# Mutating a minibinder against the cyclin-dependent kinases regulatory subunit

The target is the cyclin-dependent kinases regulatory subunit: MAQKNIYYSDKYYDDKYEYRHVVLPKEIAKLVPKSRLMSETEWRGIGVQQSHGWVHYMIHEPEPHILLFRRAVTPTELPSQEEQMQAELCSQ

The starting binder is: SYYMKILKEIEEGKPVPIIYRKGNFTLIGLLTRSELSENENGEYEASLNVEYKGKTKILYATFKKGDFEKNEKKLLKLFEEAIKWFKSLQ

Co-folded model of the target and the binder:
């Protein structure tokens, strides 16, 4: 049987948090609650593997198999800016 | 161009993080394509889910596969709507 692949995005940042989205294969996406956030034990139980401190902070209702995580940025983990995409303010 | 990169990634089904900075405010969002579904006219739904200070908003646009000129106009309107929502929270 082929191992189901979970996709982990690169991180992106604001002043306080680092962010990541995780894309679940459809087979395990059925395990995701549709109307509540998961605890660390719960998202680890469905197979998400990442370091401690990540919080499932927002439901992406259009594609609930995409999990949205954030974690407080520590002073020693300053982000790389090249991996962030910024939408320019649409022409005023 | 920057918008063309976003449009190509969305058409391929890749989620695209959107980060907007103005002064002391940062808006974080994720632009996605609706589960790769496509209607008989080559149209698919894209969604932009944004968050600011615990409040969230989902904005929708319909893109047409391969029509990057039309899709760019829709993407810009989607960003304008997100910015208006963000400004309404100030």
């Amino acid at each position: 049987m082929a191992q189901k692949n979970i996709y982990y995005s690169d991180k992106y940042y604001d002043d306080k948090y680092e962010y990541r989205h995780v894309v679940l294969p459809k087979e395990i996406a059925k395990l995701v609650p549709k109307s509540r956030l998961m605890s660390e034990t719960e998202w680890r139980g469905i197979g998400v593997q990442q370091s401690h401190g990540w919080v499932h902070y927002m439901i992406h209702e259009p594609e609930p198999h995409i999990l949205l995580f954030r974690r407080a940025v520590t002073p020693t983990e300053l982000p790389s800016q090249e991996e962030q995409m910024q939408a320019e303010l649409c022409s005023q | 161009s920057y918008y063309m990169k976003i449009l190509k990634e969305i058409e391929e089904g890749k989620p695209v993080p959107i980060i907007y900075r103005k002064g002391n405010f940062t808006l974080i969002g994720l632009l996605t394509r609706s589960e790769l579904s496509e209607n008989e006219n080559g149209e698919y739904e894209a969604s932009l889910n944004v968050e600011y200070k615990g409040k969230t908003k989902i904005l929708y646009a319909t893109f047409k596969k391969g029509d990057f000129e039309k899709n760019e106009k829709k993407l810009l309107k989607l960003f304008e709507e997100a910015i208006k929502w963000f400004k309404s929270l100030q």

All structures and binding outcomes here are computed predictions, not measurements.

Mutant 1. Ile28Lys changes a residue on the binder's second strand that rests against target Tyr12, Asp14 and Tyr19. The predicted verdict is a large loss. No reliable bound structure emerges. Lysine might seem a good partner for the aspartate, but the two rings probably favor a compact hydrophobic neighbor.

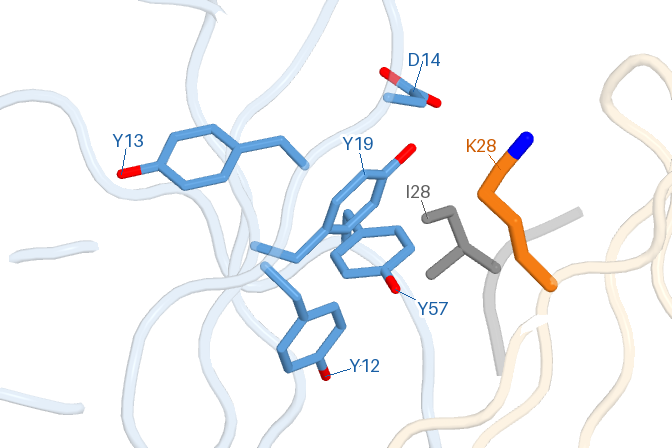
Ile28Lys beside target Tyr12, Asp14 and Tyr19, with the old side chain gray, the new one orange and target residues blue. Here and below, any dashes link polar atoms that lie close in one sampled model; the discussion ignores those that don't recur across predictions.

Mutant 2. Glu51Val replaces a third-strand glutamate that lies against target Met58 and forms a salt bridge with target Arg70. The expected effect on affinity is detrimental. The binder cannot be placed with confidence, and losing the charge pair is a plausible cause.

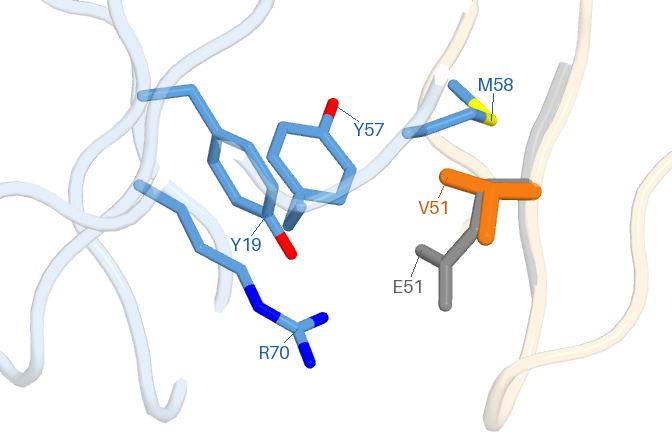
Glu51Val near target Met58 and Arg70.

Mutant 3. Ile19Pro alters the first strand, where isoleucine touches target Tyr12 and Gln86 and shares a backbone hydrogen bond with target Ala87. Modelled binding deteriorates sharply, leaving no dependable complex. Proline lacks an amide hydrogen and restricts the backbone, so it probably disrupts strand pairing.

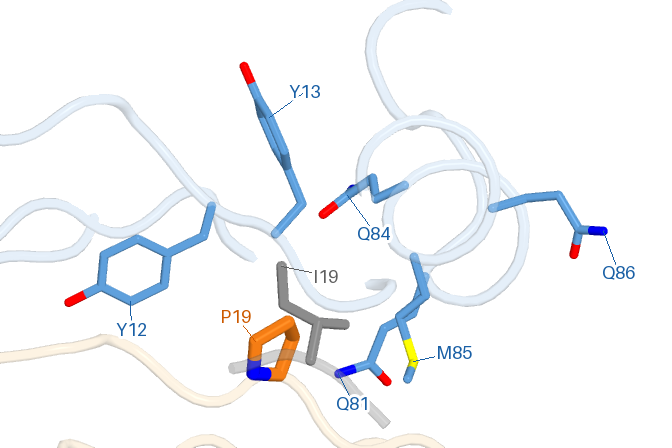
Ile19Pro near target Tyr12, Met85 and Gln86.

Mutant 4. Ser34Asp changes a loop residue whose backbone hydrogen-bonds to target Glu63. Compared with the starting design, it is predicted to reduce affinity. The bound arrangement is uncertain, though a carboxylate here could repel the glutamate.

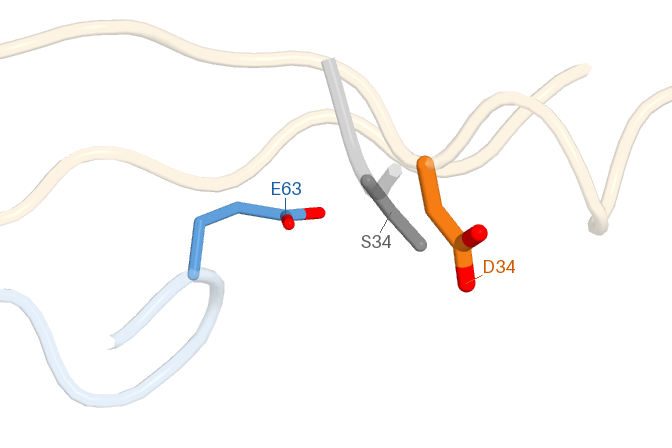
Ser34Asp beside target Glu63.

Mutant 5. Ser34His puts an imidazole ring at the same backbone contact with target Glu63. The computed verdict is a loss, again without a trustworthy structure. Charge repulsion cannot explain both replacements, so the loop may need serine's small size or backbone preferences.

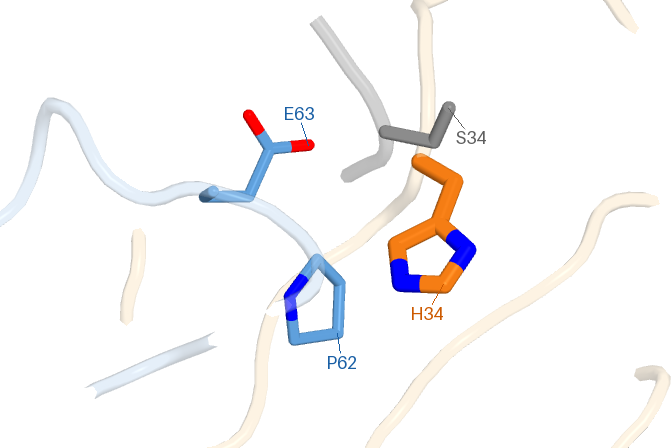
Ser34His beside target Pro62 and Glu63.

Mutant 6. Thr32Ser removes a methyl group from a second-strand residue that leans on target His60 and hydrogen-bonds to both it and target Glu63. The predicted effect on affinity is beneficial, and the mutation is carried forward. Serine keeps both hydrogen bonds but gives up the packing. Binder Leu30 now reaches target Ile66 and binder Tyr60 meets target Pro62, while binder Arg21 loses its bond to the backbone of target Tyr13. The smaller side chain may let neighboring surfaces settle closer.

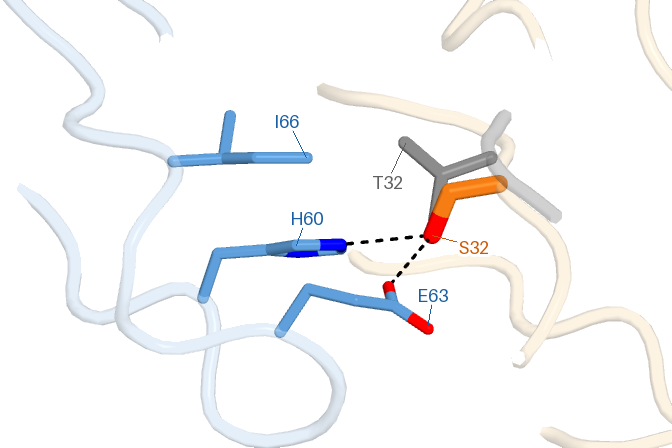
Thr32Ser among target His60, Glu63 and Ile66.

Mutant 7. Ile19Val/Arg21Val/Lys22Leu rewrites part of the first strand. In the best design so far, Ile19 contacts target Tyr12, Arg21 grazes target Tyr13 and the stretch from Glu88 to Ser91, and Lys22 has no lasting partner. Predicted binding deteriorates greatly. With no credible complex and the changes made together, none can be singled out.

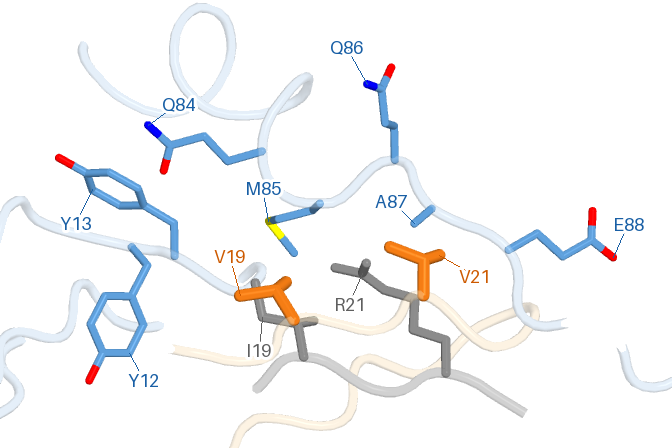
Ile19Val/Arg21Val near target Tyr12, Tyr13 and Gln84 through Glu88.

Mutant 8. Lys70Glu reverses a charge on the second helix, at a position without regular target contact. It is predicted to leave affinity about the same and is not kept. The glutamate also finds no partner, which probably explains the tolerance despite some shifts in packing elsewhere.

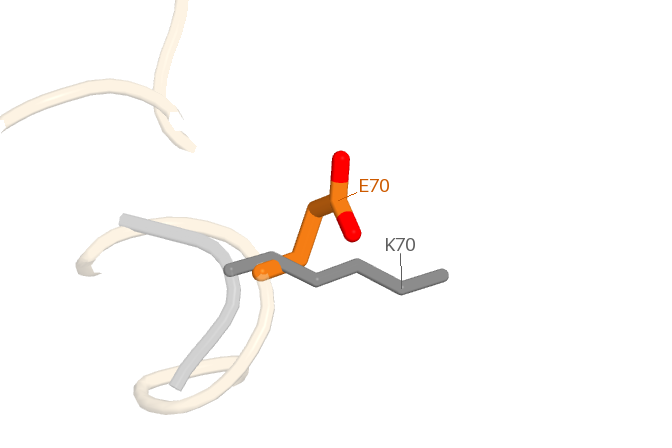
Lys70Glu, with the old binder laid onto the new pose and no target residue near enough to draw.

Mutant 9. Tyr2Met replaces a first-helix ring that currently rests on target Leu89. The predicted verdict is a gain, so Tyr2Met joins Thr32Ser. Methionine lies against target Gln86. Binder Ile19 recovers its backbone bond with target Ala87 and touches target Gln84, and binder Pro15 reaches target Val23, although binder Leu30 and Asn49 lose some packing. A flexible side chain may help the target's tail lie along the first strand.

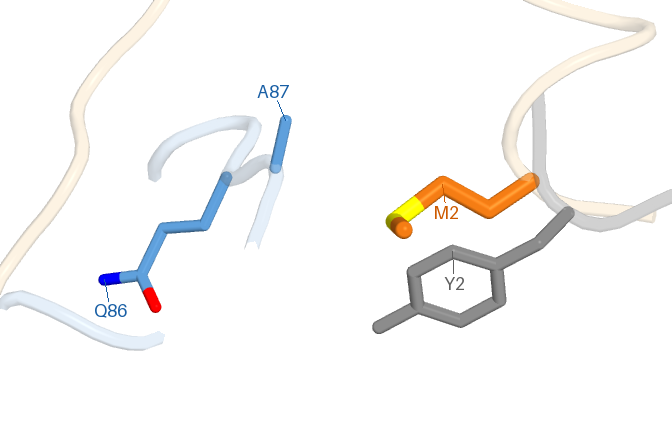
Tyr2Met near target Gln86 and Ala87, with the old binder laid onto the new pose.

Mutant 10. Val16Tyr enlarges a first-strand residue that touches target Met85. The expected effect on affinity is detrimental. Tyrosine makes no stable target contact, and binder Pro15 parts from target His21 and Val23, while binder Ile19 trades target Gln84 for Tyr12. The ring may be too bulky to fit without displacing its neighbors.

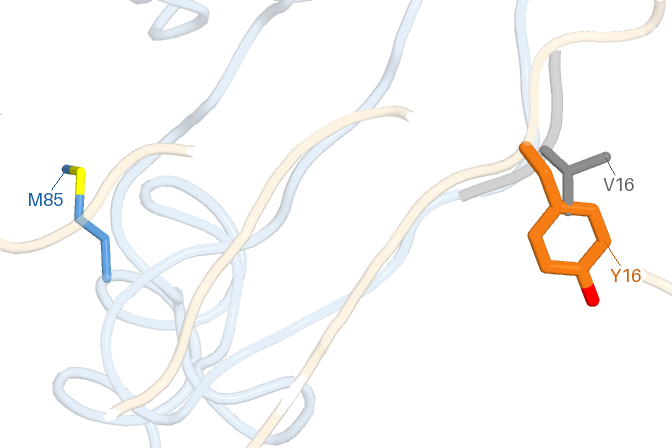
Val16Tyr beside target Met85.

Mutant 11. Lys22Ser/Thr26Ile/Ile28Lys changes the unpartnered Lys22 and two second-strand residues: Thr26, against target Asp14, and Ile28, against target Tyr12, Asp14 and Tyr19. Modelled binding falls far below the best design so far, with no reliable placement. Ile28Lys is a suspect from mutant 1, but this combination cannot apportion the blame.

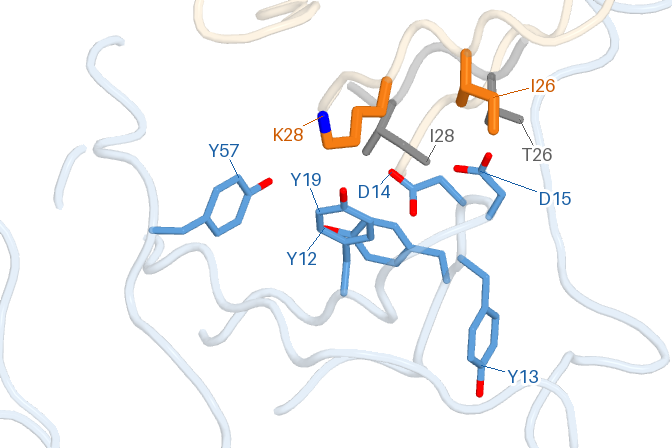
Thr26Ile/Ile28Lys near target Tyr12, Asp14, Asp15 and Tyr19.

Mutant 12. Thr26Ile alone swaps the threonine beside target Asp14 for a larger, nonpolar residue. It is predicted to reduce affinity greatly. Isoleucine touches target Asp14 and Asp15, while binder Ile28 loses target Tyr12 and Asp14. A greasy group probably suits these acidic residues poorly and may also push the loop away from its neighbor.

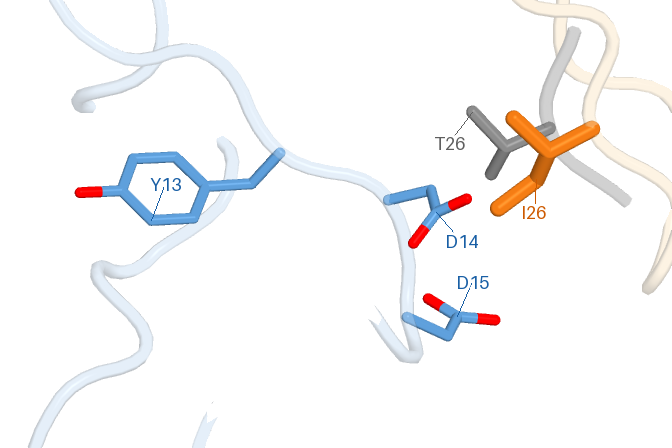
Thr26Ile beside target Tyr13, Asp14 and Asp15.

Mutant 13. Lys22Ser/Ile28Lys/Asn49Leu changes the free Lys22, the Ile28 at the target's tyrosine patch, and third-strand Asn49, which touches and hydrogen-bonds to target His60. The computed verdict is a large loss. The complex is too uncertain for contacts to explain it.

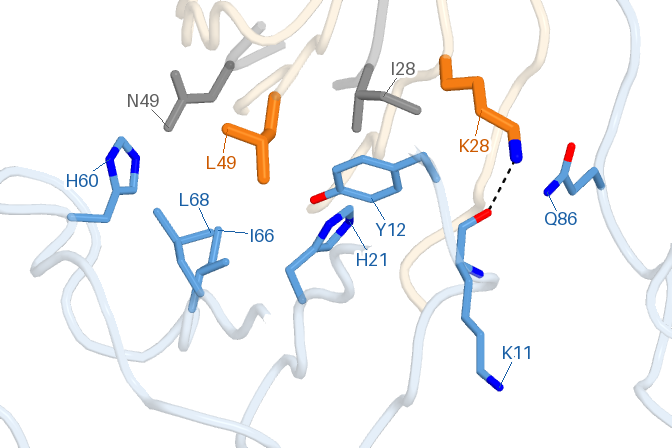
Ile28Lys/Asn49Leu with target Tyr12, His21, His60 and Leu68.

Mutant 14. Asn49Leu by itself replaces the amide bonded to target His60 with a hydrocarbon of similar size. The predicted effect on affinity is strongly detrimental, and no convincing complex forms. In this background, leucine apparently cannot make up for the missing hydrogen bond.

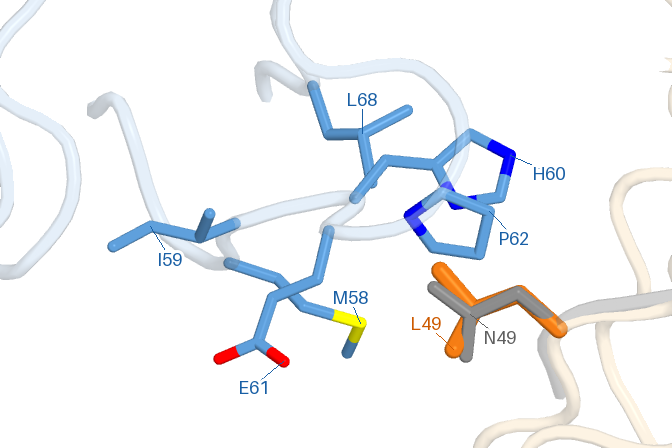
Asn49Leu near target Met58, His60 and Pro62.

Mutant 15. Ile28Lys/Asn39Asp/Phe68Tyr combines the change at the target's tyrosine patch with mutations in a loop and the second helix, where neither residue holds the target. Predicted binding deteriorates steeply. Binder Asp39 and Tyr68 remain unengaged. Lys28 hydrogen-bonds to target Tyr19 and lies against it and target Tyr57, leaving target Tyr12 and Asp14. The salt bridge from binder Glu51 to target Arg70 also disappears, so the new bond seems poor compensation.

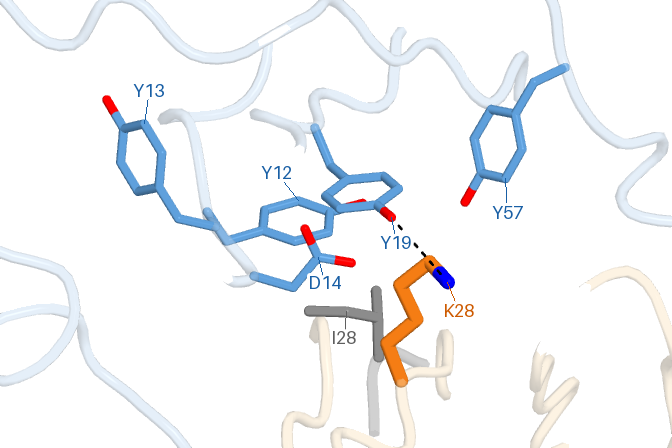
Ile28Lys among target Tyr12, Asp14, Tyr19 and Tyr57.

Mutant 16. Ile28Lys now comes alone, removing the isoleucine that meets target Tyr12, Asp14 and Tyr19 in the best design so far. It is predicted to reduce affinity, though less severely than mutant 15. Lysine again lies against target Tyr19 and Tyr57, and binder Glu51 again loses its salt bridge. This mutation is thus enough to produce both changes, perhaps because its positive charge disturbs the nearby ion pair.

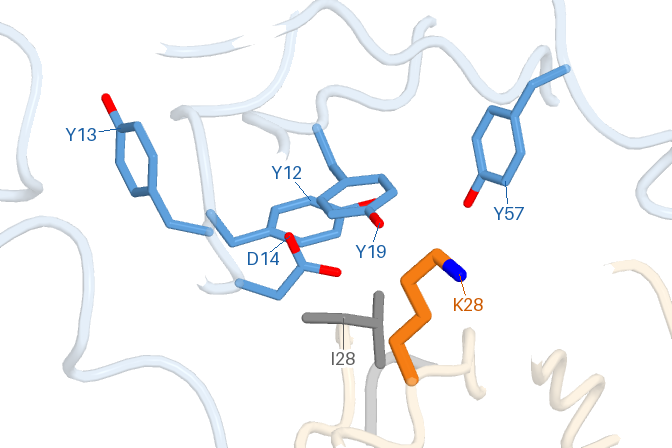
Ile28Lys near target Tyr12, Asp14, Tyr19 and Tyr57.

Mutant 17. Lys22Ser/Asn49Leu/Glu72Lys replaces the asparagine bonded to target His60, along with first-strand and second-helix residues that lack lasting target contacts. The predicted verdict is a gain, and all three mutations are kept. Leu49 nestles against target Met58 and His60, Ser22 just brushes target Ser91, and Lys72 stays unengaged. Binder Met2 reaches target Ala87, while binder Pro17 gains contact with target Gln86 and a backbone bond to target Ala87. Binder Ile19, Arg21 and Leu30 lose contact with target Gln84, Gln81 and His60, respectively. Since Asn49Leu alone fares badly, its companions evidently matter, perhaps by letting the target's tail settle differently. The contacts do not reveal which is responsible.

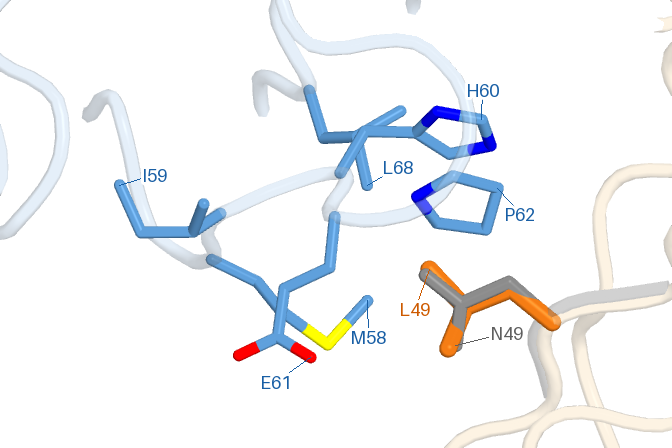
Asn49Leu beside target Met58, His60 and Pro62.

Mutant 17 is the best design overall. It carries Tyr2Met/Lys22Ser/Thr32Ser/Asn49Leu/Glu72Lys and is predicted to bind far better than the start, with a confidently modelled interface.

Its sequence is: SMYMKILKEIEEGKPVPIIYRSGNFTLIGLLSRSELSENENGEYEASLLVEYKGKTKILYATFKKGDFEKNKKKLLKLFEEAIKWFKSLQ

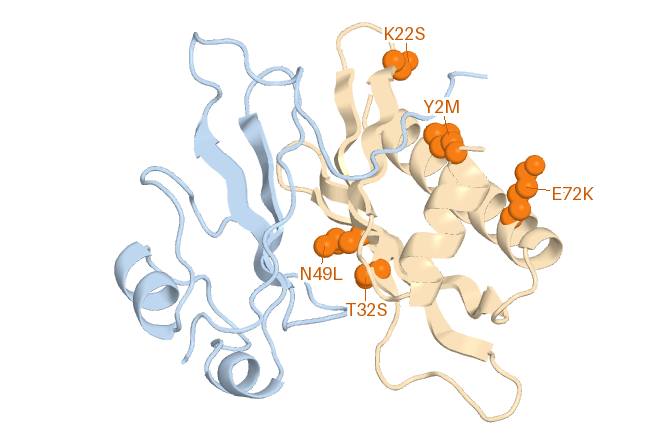
The final complex, with the target pale blue, the binder pale orange and side chains that differ from the start as orange spheres.

The predictions favor a binder whose strands present compact hydrophobic side chains. Binder Ile28 covers target Tyr12 and Tyr19, while binder Pro15, Pro17 and Leu30 gather around target His21. The target's tail, from Met85 to Ser91, is held by backbone bonds from binder Pro17 and Ile19 and by packing from residues such as Met2 and Tyr20. Flexible methionine is preferred to tyrosine at binder position 2.

Near the target's acidic loops, the predictions favor small hydroxyl side chains on the binder: Thr26, Ser32 and Ser34, although the two serines make no steady contact in the final complex. Glutamate is preferred to valine at binder position 51, where it ends up touching target Met58 without the earlier salt bridge. Binder position 49, facing target His60, favors asparagine unless leucine comes with Lys22Ser/Glu72Lys. The choices to avoid in the binder are lysine at 28, proline at 19, isoleucine at 26, tyrosine at 16, and aspartate or histidine at 34.